Q: What surface of the target does the binder cover?

A: The target is a bacterial Mini-ribonuclease 3, and the binder, a helical minibinder of 81 residues, covers a mostly helical patch where charged side chains surround a few nonpolar ones. All structures and binding outcomes here are computational estimates, and none has been measured.

Q: These are the sequences.

Target: MENYFEPNLTDDQLRAISSIGLAHMGDAVFEVLVRTWLCAHGKATGRGLHQATIALVRAESQAEKAERILPLLTEEEAAVFRRGRNAHVKSVPGHATRAQYGEATALEALLGWLYLKGRRDRINALFRAMMEE

Starting binder: SRRRERILAILEPQKQPTLADYWEVSGPFDDAREALERQQKSGNPDYGLMARLEREIAGLREIIQTIKARLIAIHAARRAQ

Backbone model:
Amino acid sequence: MENYFEPNLTDDQLRAISSIGLAHMGDAVFEVLVRTWLCAHGKATGRGLHQATIALVRAESQAEKAERILPLLTEEEAAVFRRGRNAHVKSVPGHATRAQYGEATALEALLGWLYLKGRRDRINALFRAMMEE
Amino acid sequence: SRRRERILAILEPQKQPTLADYWEVSGPFDDAREALERQQKSGNPDYGLMARLEREIAGLREIIQTIKARLIAIHAARRAQ
Repeated sequence: MENYFEPNLTDDQLRAISSIGLAHMGDAVFEVLVRTWLCAHGKATGRGLHQATIALVRAESQAEKAERILPLLTEEEAAVFRRGRNAHVKSVPGHATRAQYGEATALEALLGWLYLKGRRDRINALFRAMMEE
Repeated sequence: SRRRERILAILEPQKQPTLADYWEVSGPFDDAREALERQQKSGNPDYGLMARLEREIAGLREIIQTIKARLIAIHAARRAQ
């Protein structure tokens, strides 16, 4: 791979990655987007970039954003999303419900899959929809 | 089954759909698609079963699209407040 910012994995390569693996990738992708958005909009003032980022990337926020974009997903994207939601991880105590953790994982798996597939314009469109107020 | 009854209730005109409604329909939809794929890859496919699965998938897809349209309308209405 000559450009790690522009991956274009084949369908066979993508199928070899677990939904949890895709979610780990999507976690990184989403955090870059959120931090970029905060920097671009001057939202780091008053709370600091780190604290503002935490508020947006926590599972409760991701679950809300997942719900906003779910009706916008193509059938293929929805399949990736649902597989991410159904991925089994050991429970971790916290403030988010089991349903919220599932939805957050689904969003991350979708973003990881889109990134590795090279669907950067689609990621941008979905991210803009998530951040609309 | 109780799942089938819940899915039919989602189509009630006055009921606002939830994300839970989406999950109730998407499970059977995924199951039917996987069953169809198994038949397509089978060395001895049951064409009657395949036809039934195709009709089930089409029906569930329409319900999913209805849920999506209603959720979009709800989000648009909330945004206008």

How do they meet?

A: On the binder's first helix, Leu19, Tyr22 and Trp23 lie against the target's Glu67, Leu70, Phe81, Arg82 and Arg85, while Asp30 pairs with target Arg82. Binder Phe29 and Arg61 meet target Glu75. On the second helix, Lys68, Leu71 and Ile72 gather around target Pro71.

Q: So if I introduce Ala9Arg into the binder, does predicted binding go down?

A: No, it holds steady. Neither side chain makes a lasting contact with the target, so the starting design remains the current lead.

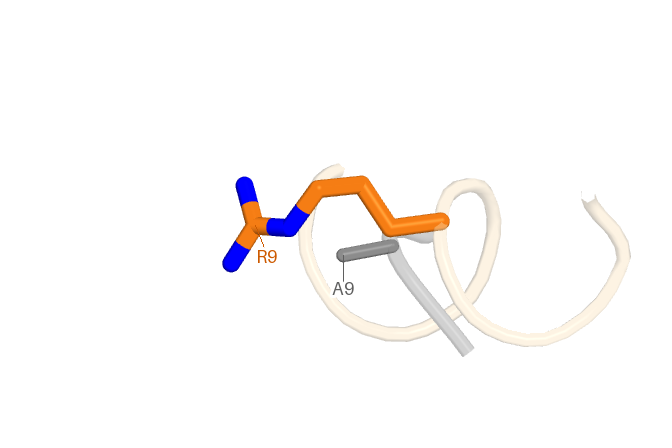
Ala9Arg, with no target residue near enough to draw; close-ups show old side chains in gray, new ones in orange and target residues in blue. Throughout, dashed lines are the polar contacts of just the one model drawn; the text counts only contacts that most of the models share.

Q: Is the design with Leu71Val and Ile72Gln predicted to be stronger or weaker than the current lead?

A: Neither; it comes out about equal and is not kept. Both positions still touch target Pro71, which suggests that this contact tolerates a smaller or more polar partner.

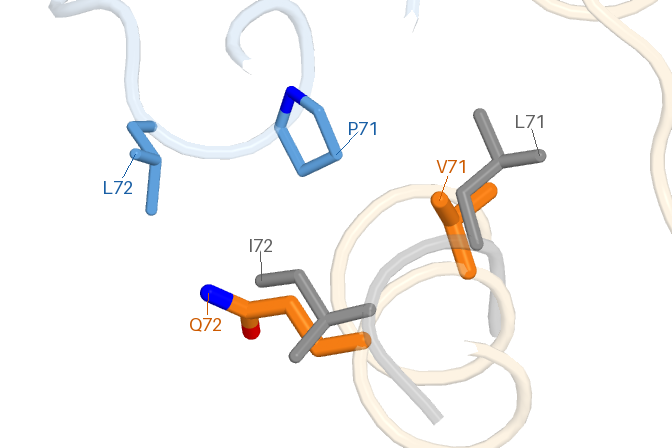
Leu71Val and Ile72Gln beside target Pro71 and Leu72.

Q: Do Phe29His and Leu71Tyr weaken the modelled interaction?

A: Yes, they weaken it. The old residues touched target Glu75 and Pro71, respectively. The new design has no reliable placement, so its contacts cannot tell us which mutation is responsible.

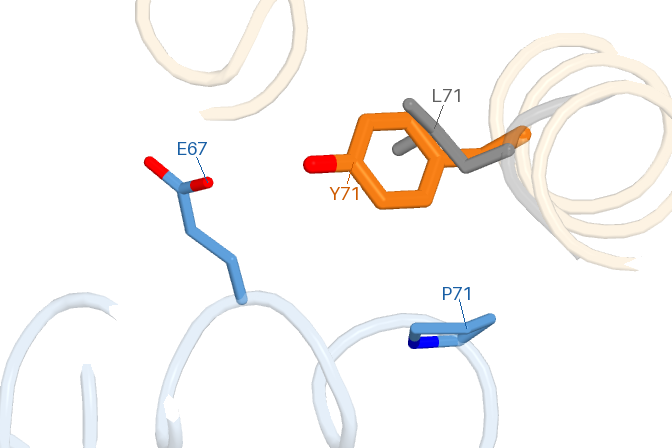
Leu71Tyr with target Glu67 and Pro71.

Q: Is the design with Phe29His and Ile72Val a stronger predicted binder?

A: No, it is weaker, and again its position on the target is uncertain. Histidine replacing the phenyl ring beside target Glu75 is common to both setbacks, making it a suspect, but it is never tested alone.

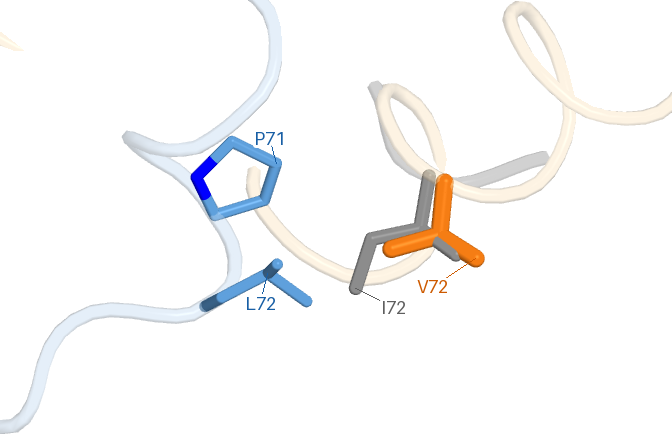
Ile72Val near target Pro71 and Leu72.

Q: If I introduce Pro17Ala and Lys68Arg, does predicted binding drop?

A: No, it rises sharply, and this design becomes the current lead. Binder Lys68 hydrogen-bonded to the backbone of target Leu73; the arginine bonds to the backbone of target Pro71 instead, while still resting against that residue. Position 17 stays out of contact.

Elsewhere, binder Lys15 gains a salt bridge to target Glu67 and binder His75 bonds to that glutamate's backbone, while binder Leu19 leaves target Leu70. Removing the proline might let the stretch around Lys15 settle differently, but the two mutations cannot be separated.

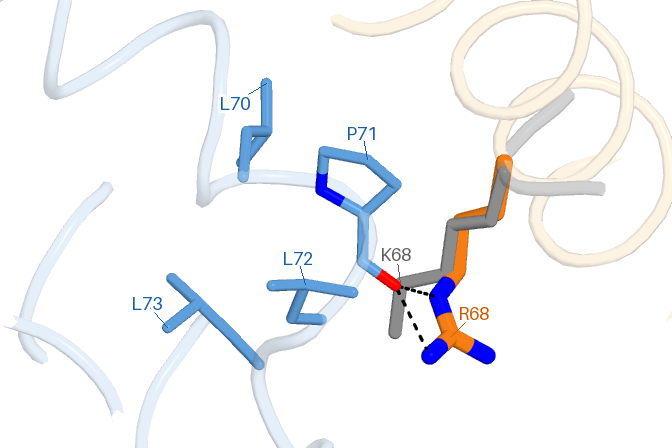
Lys68Arg beside target Leu70, Pro71, Leu72 and Leu73.

Q: Which describes the Phe29Tyr design in the predictions, stronger or weaker?

A: Neither; it is equivalent. Nonpolar contact with target Glu75 gives way to a hydrogen bond, apparently an even trade, and the current lead keeps phenylalanine.

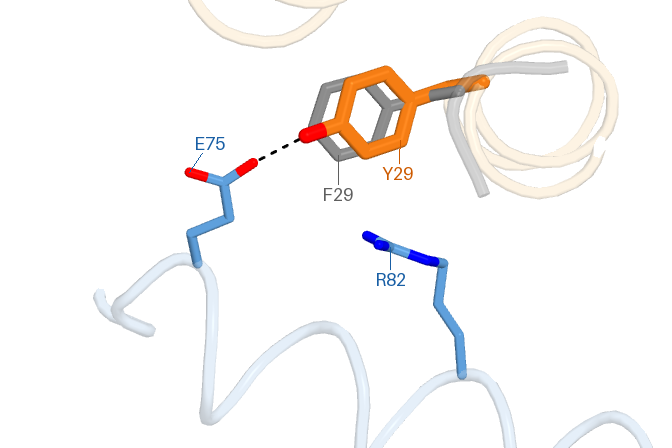
Phe29Tyr with target Glu75 and Arg82.

Q: Do Asp30Glu, Arg68Leu and His75Leu weaken the predicted interaction?

A: Yes, severely, and no dependable binding arrangement emerges. Binder Asp30 paired with target Arg82, while binder Arg68 and His75 bonded to the target's backbone. Leucine side chains cannot make such bonds, and glutamate lengthens the acid's reach, so any of these mutations could contribute.

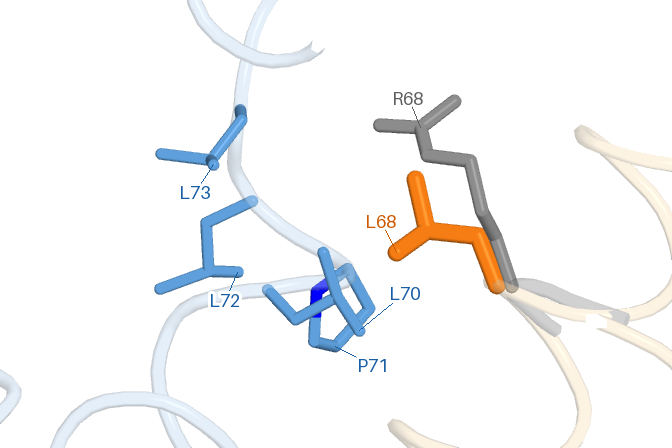
Arg68Leu laid onto the earlier design's pose, with target Leu70, Pro71, Leu72 and Leu73.

Q: Is the design with Phe29Asp and Arg33Leu expected to bind more strongly?

A: No, far more weakly. Binder Phe29 lay against target Glu75, and in the current lead Arg33 forms a salt bridge with it. Neither replacement holds a contact, and binder Asp30 loses its packing against target Arg82. Adding an acid while removing a positive charge plausibly makes this area unwelcoming to the target's glutamate.

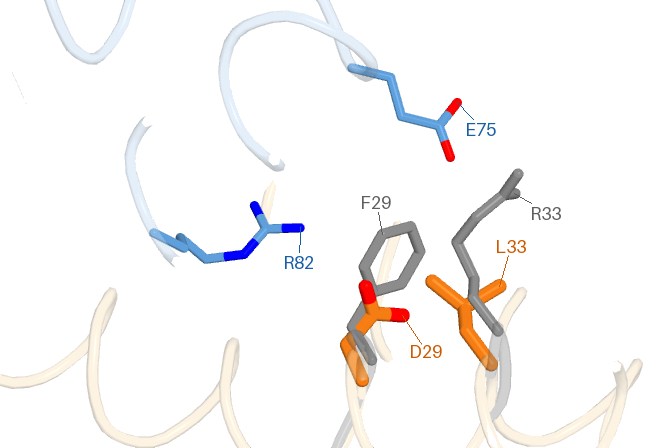
Phe29Asp and Arg33Leu with target Glu75 and Arg82.

Q: With Ser26Asn and Arg68Glu, does computed binding go down?

A: Yes, it drops steeply. Binder Asn26 adds a hydrogen bond to target Arg82, which the serine only touched. Binder Glu68 still reaches target Pro71 but loses the backbone bond. A carboxylate cannot donate a hydrogen bond to a carbonyl, so position 68 is the likelier cause, though it is not isolated.

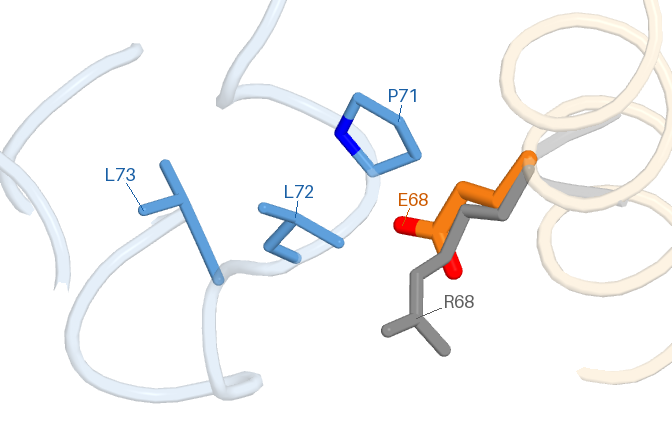
Arg68Glu beside target Pro71, Leu72 and Leu73.

Q: Do Trp23Tyr and Phe29Asn give a stronger or a weaker predicted binder?

A: Neither, and the current lead stands. Binder Tyr23 keeps the tryptophan's contacts with target Phe81 and Arg85, gives up Arg82, and reaches Leu70 and Glu103, hydrogen-bonding to the latter. Binder Asn29 bonds to target Glu75, while binder Tyr22 loses target Arg82. The gains and losses seem to balance, and position 29 evidently need not be aromatic.

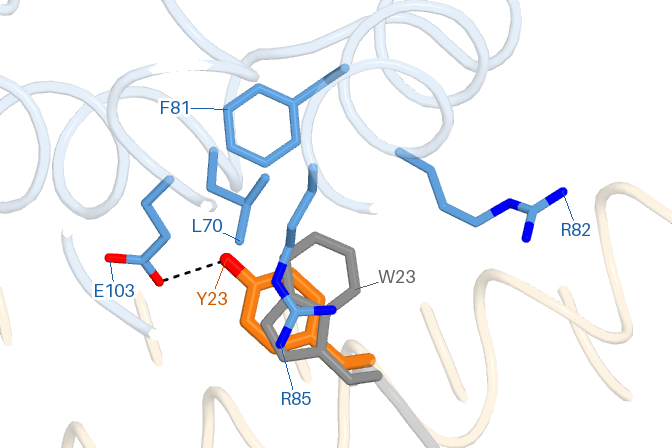
Trp23Tyr among target Leu70, Phe81, Arg82, Arg85 and Glu103.

Q: Do Ser26Asp and Arg61Ser loosen the modelled interaction?

A: Yes, it is weaker. Binder Asp26 gains a salt bridge to target Arg82, but binder Tyr22 loses hold of that arginine, and serine at 61 gives up the salt bridge to target Glu75. The new charge pair apparently does not repay those losses.

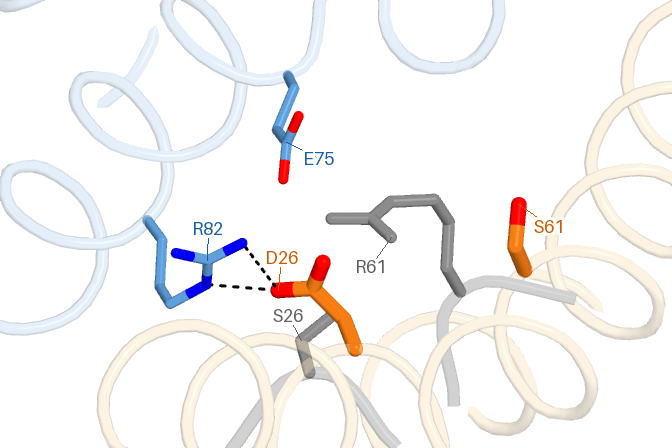
Ser26Asp and Arg61Ser with target Glu75 and Arg82.

Q: Is the Ile72Met design a stronger binder in the predictions?

A: No, it does about as well and is set aside. Methionine covers target Pro71 as isoleucine did. Binder Leu71 gains contact with target Leu70, while binder Arg33 loses its bridge to target Glu75.

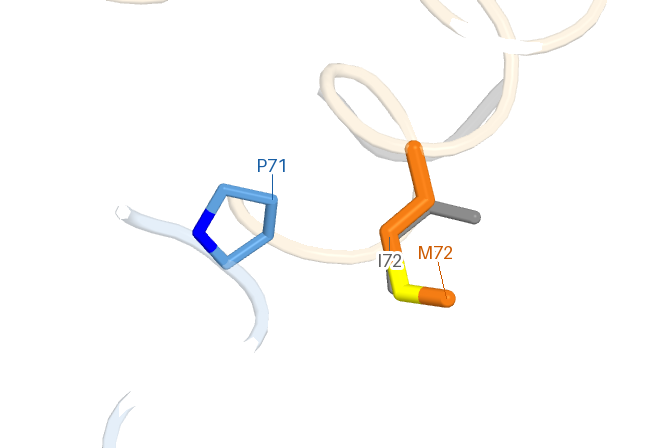
Ile72Met beside target Pro71.

Q: If I introduce Arg33His, does predicted binding fall?

A: No, it stays level, and the current lead is unchanged. The salt bridge to target Glu75 disappears and histidine makes no lasting contact. That bridge therefore looks dispensable, perhaps because binder Arg61 also serves the same glutamate.

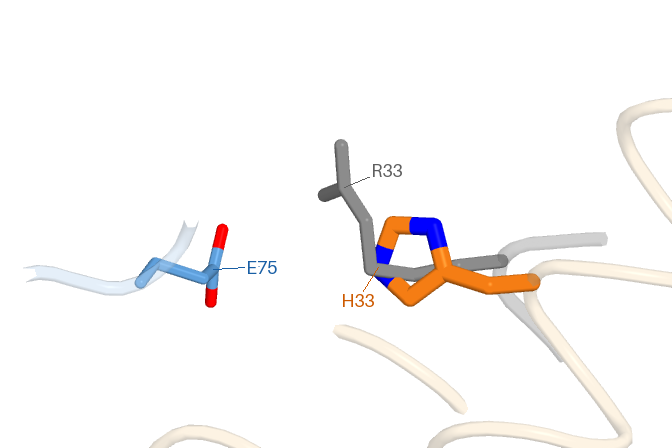
Arg33His with target Glu75.

Q: Are Arg68Lys, Ile72Leu and His75Phe together predicted to give a stronger binder or a weaker one?

A: A stronger one, and all three carry forward. Binder Lys68 bonds once more to the backbone of target Leu73, and binder Leu72 keeps the contact with target Pro71. Binder Phe75 gives up histidine's backbone bond but spreads across target Glu67, Arg68 and Pro71.

A phenyl ring can cover both a proline and the carbon stems of charged side chains, which may explain the gain, although no design isolates it. The return to lysine also shows that a better prediction does not require arginine at 68.

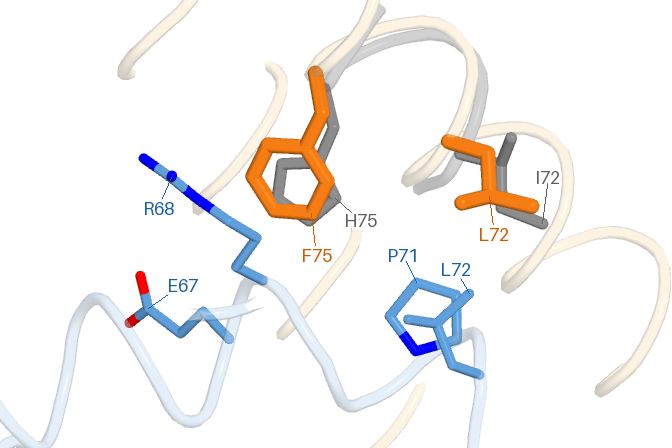
His75Phe and Ile72Leu with target Glu67, Arg68, Pro71 and Leu72.

Q: Do Leu19Asn, Tyr22Val and Phe75Tyr weaken the computed interaction?

A: Yes, greatly, leaving no trustworthy pose. Binder Leu19 and Phe75 both lay against target Glu67, and binder Tyr22 spanned target Leu70 and Arg82. Making the first two more polar while shrinking the tyrosine may disrupt this packing, but the individual effects are unknown.

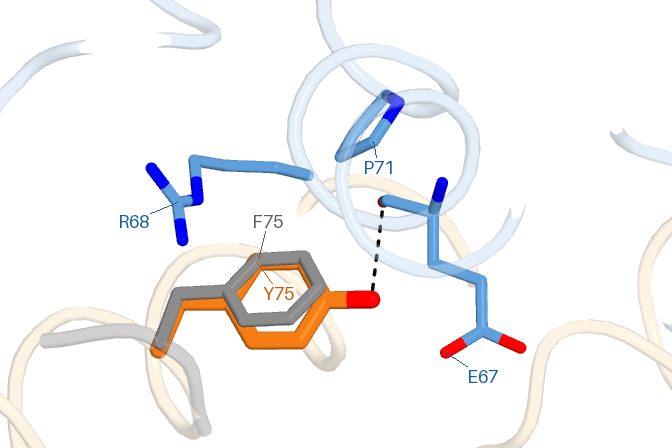
Phe75Tyr with target Glu67, Arg68 and Pro71.

Q: Is the Thr66Pro design a stronger predicted binder?

A: Yes, stronger, and it becomes the current lead. Neither residue has a steady contact with the target. Binder Lys15, Phe29 and Asp30 gain packing against target Glu67, Glu75 and Ala79, respectively, while binder Tyr22 and Ser26 let go of target Arg82. Proline can bend a helix and might reseat the second one, but the contacts alone do not explain the gain.

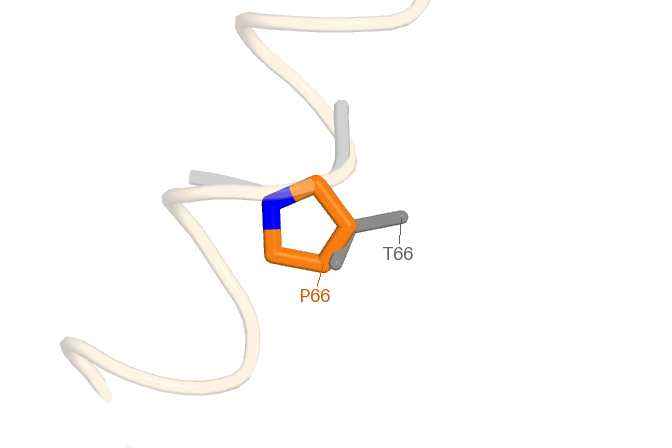
Thr66Pro, with no target residue close enough to draw.

Q: If I introduce Glu37Gln, does modelled binding go down?

A: No, it holds steady. The glutamate only grazed target Arg15 and glutamine makes no lasting contact, so there seems little to lose. The current lead keeps Glu37.

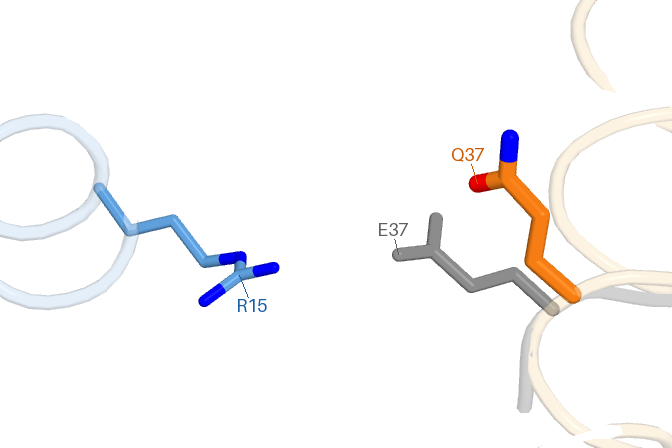
Glu37Gln with target Arg15.

Q: Do Lys15Gly, Phe29Leu and Phe75Met make the predicted binding stronger or weaker?

A: Much weaker. Glycine removes binder Lys15's packing and salt bridge with target Glu67. Binder Met75 touches target Arg68 and Pro71 but also leaves Glu67, while binder Leu29 still meets target Glu75. Uncovering the target's Glu67 is a plausible cause, though the mutations act together.

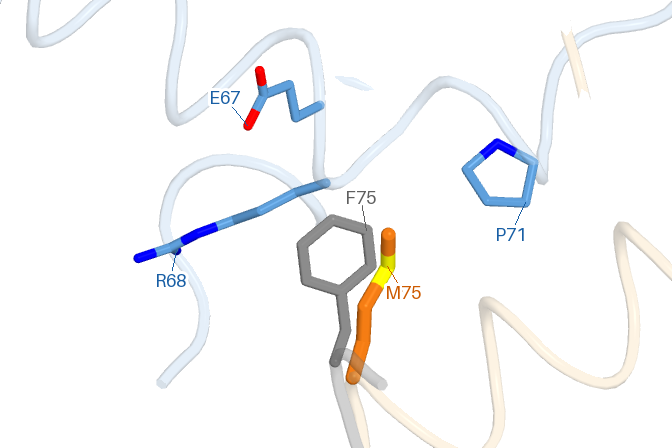
Phe75Met with target Glu67, Arg68 and Pro71.

Q: Do Leu19Ser and Phe29Leu weaken the predicted interaction?

A: Yes, they weaken it. Serine scarcely reaches target Glu67, where leucine made solid contact, and a new salt bridge from binder Asp31 to target Arg82 does not make up the difference. Binder Leu29 keeps its contact with target Glu75, but it appears in this design and the previous one, so it may share responsibility.

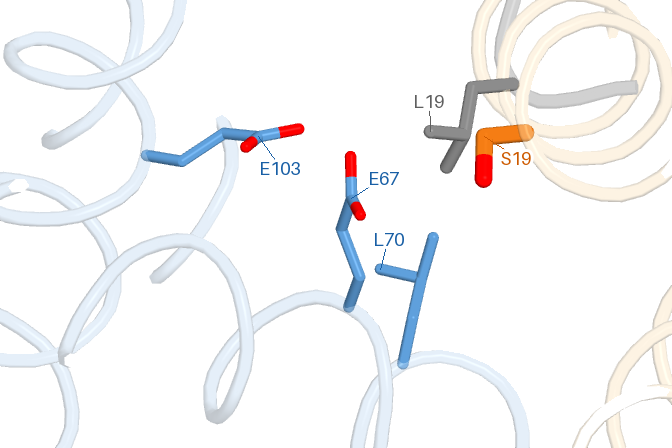
Leu19Ser with target Glu67, Leu70 and Glu103.

Q: Which design is best overall?

A: The one that gained Thr66Pro, which also carries Pro17Ala, Ile72Leu and His75Phe, with position 68 back at lysine. It is predicted to bind far better than the start, with a confidently modelled interface.

Final binder: SRRRERILAILEPQKQATLADYWEVSGPFDDAREALERQQKSGNPDYGLMARLEREIAGLREIIQPIKARLLAIFAARRAQ

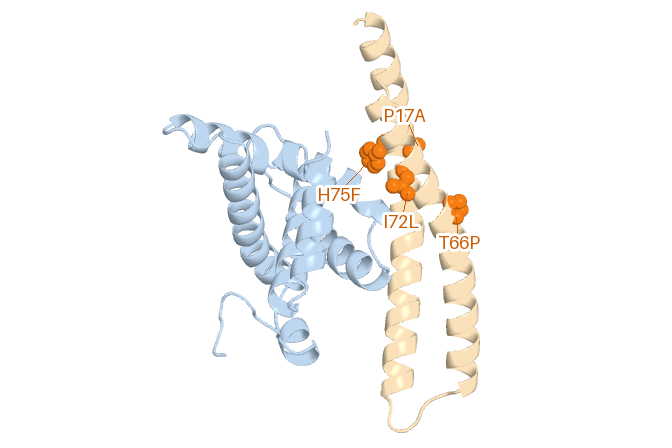
The final complex, with the target in pale blue, the binder in pale orange and side chains that differ from the start as orange spheres.

Q: What does this target want from a binder?

A: The predictions favor covering target Glu67 with a positive Lys15 and nonpolar Leu19 and Phe75. They favor a long hydrogen-bond donor at binder position 68, lysine or arginine, for the backbone around target Pro71, with more forgiving packing from positions 71 and 72. Binder aromatics at 22 and 23 cover target Leu70, Phe81 and Arg85, and binder Asp30 pairs with target Arg82. Target Glu75 suits binder Arg61 alongside phenylalanine, tyrosine or asparagine at 29, while Arg33 is optional. Away from the interface, the best design has alanine at 17 and proline at 66.

The predictions disfavor designs with an acid or leucine at binder position 68, small or polar replacements at 15, 19 and 61, valine at 22, or aspartate, histidine or leucine at 29. Each of those comes with other mutations, so the individual warnings remain inferences.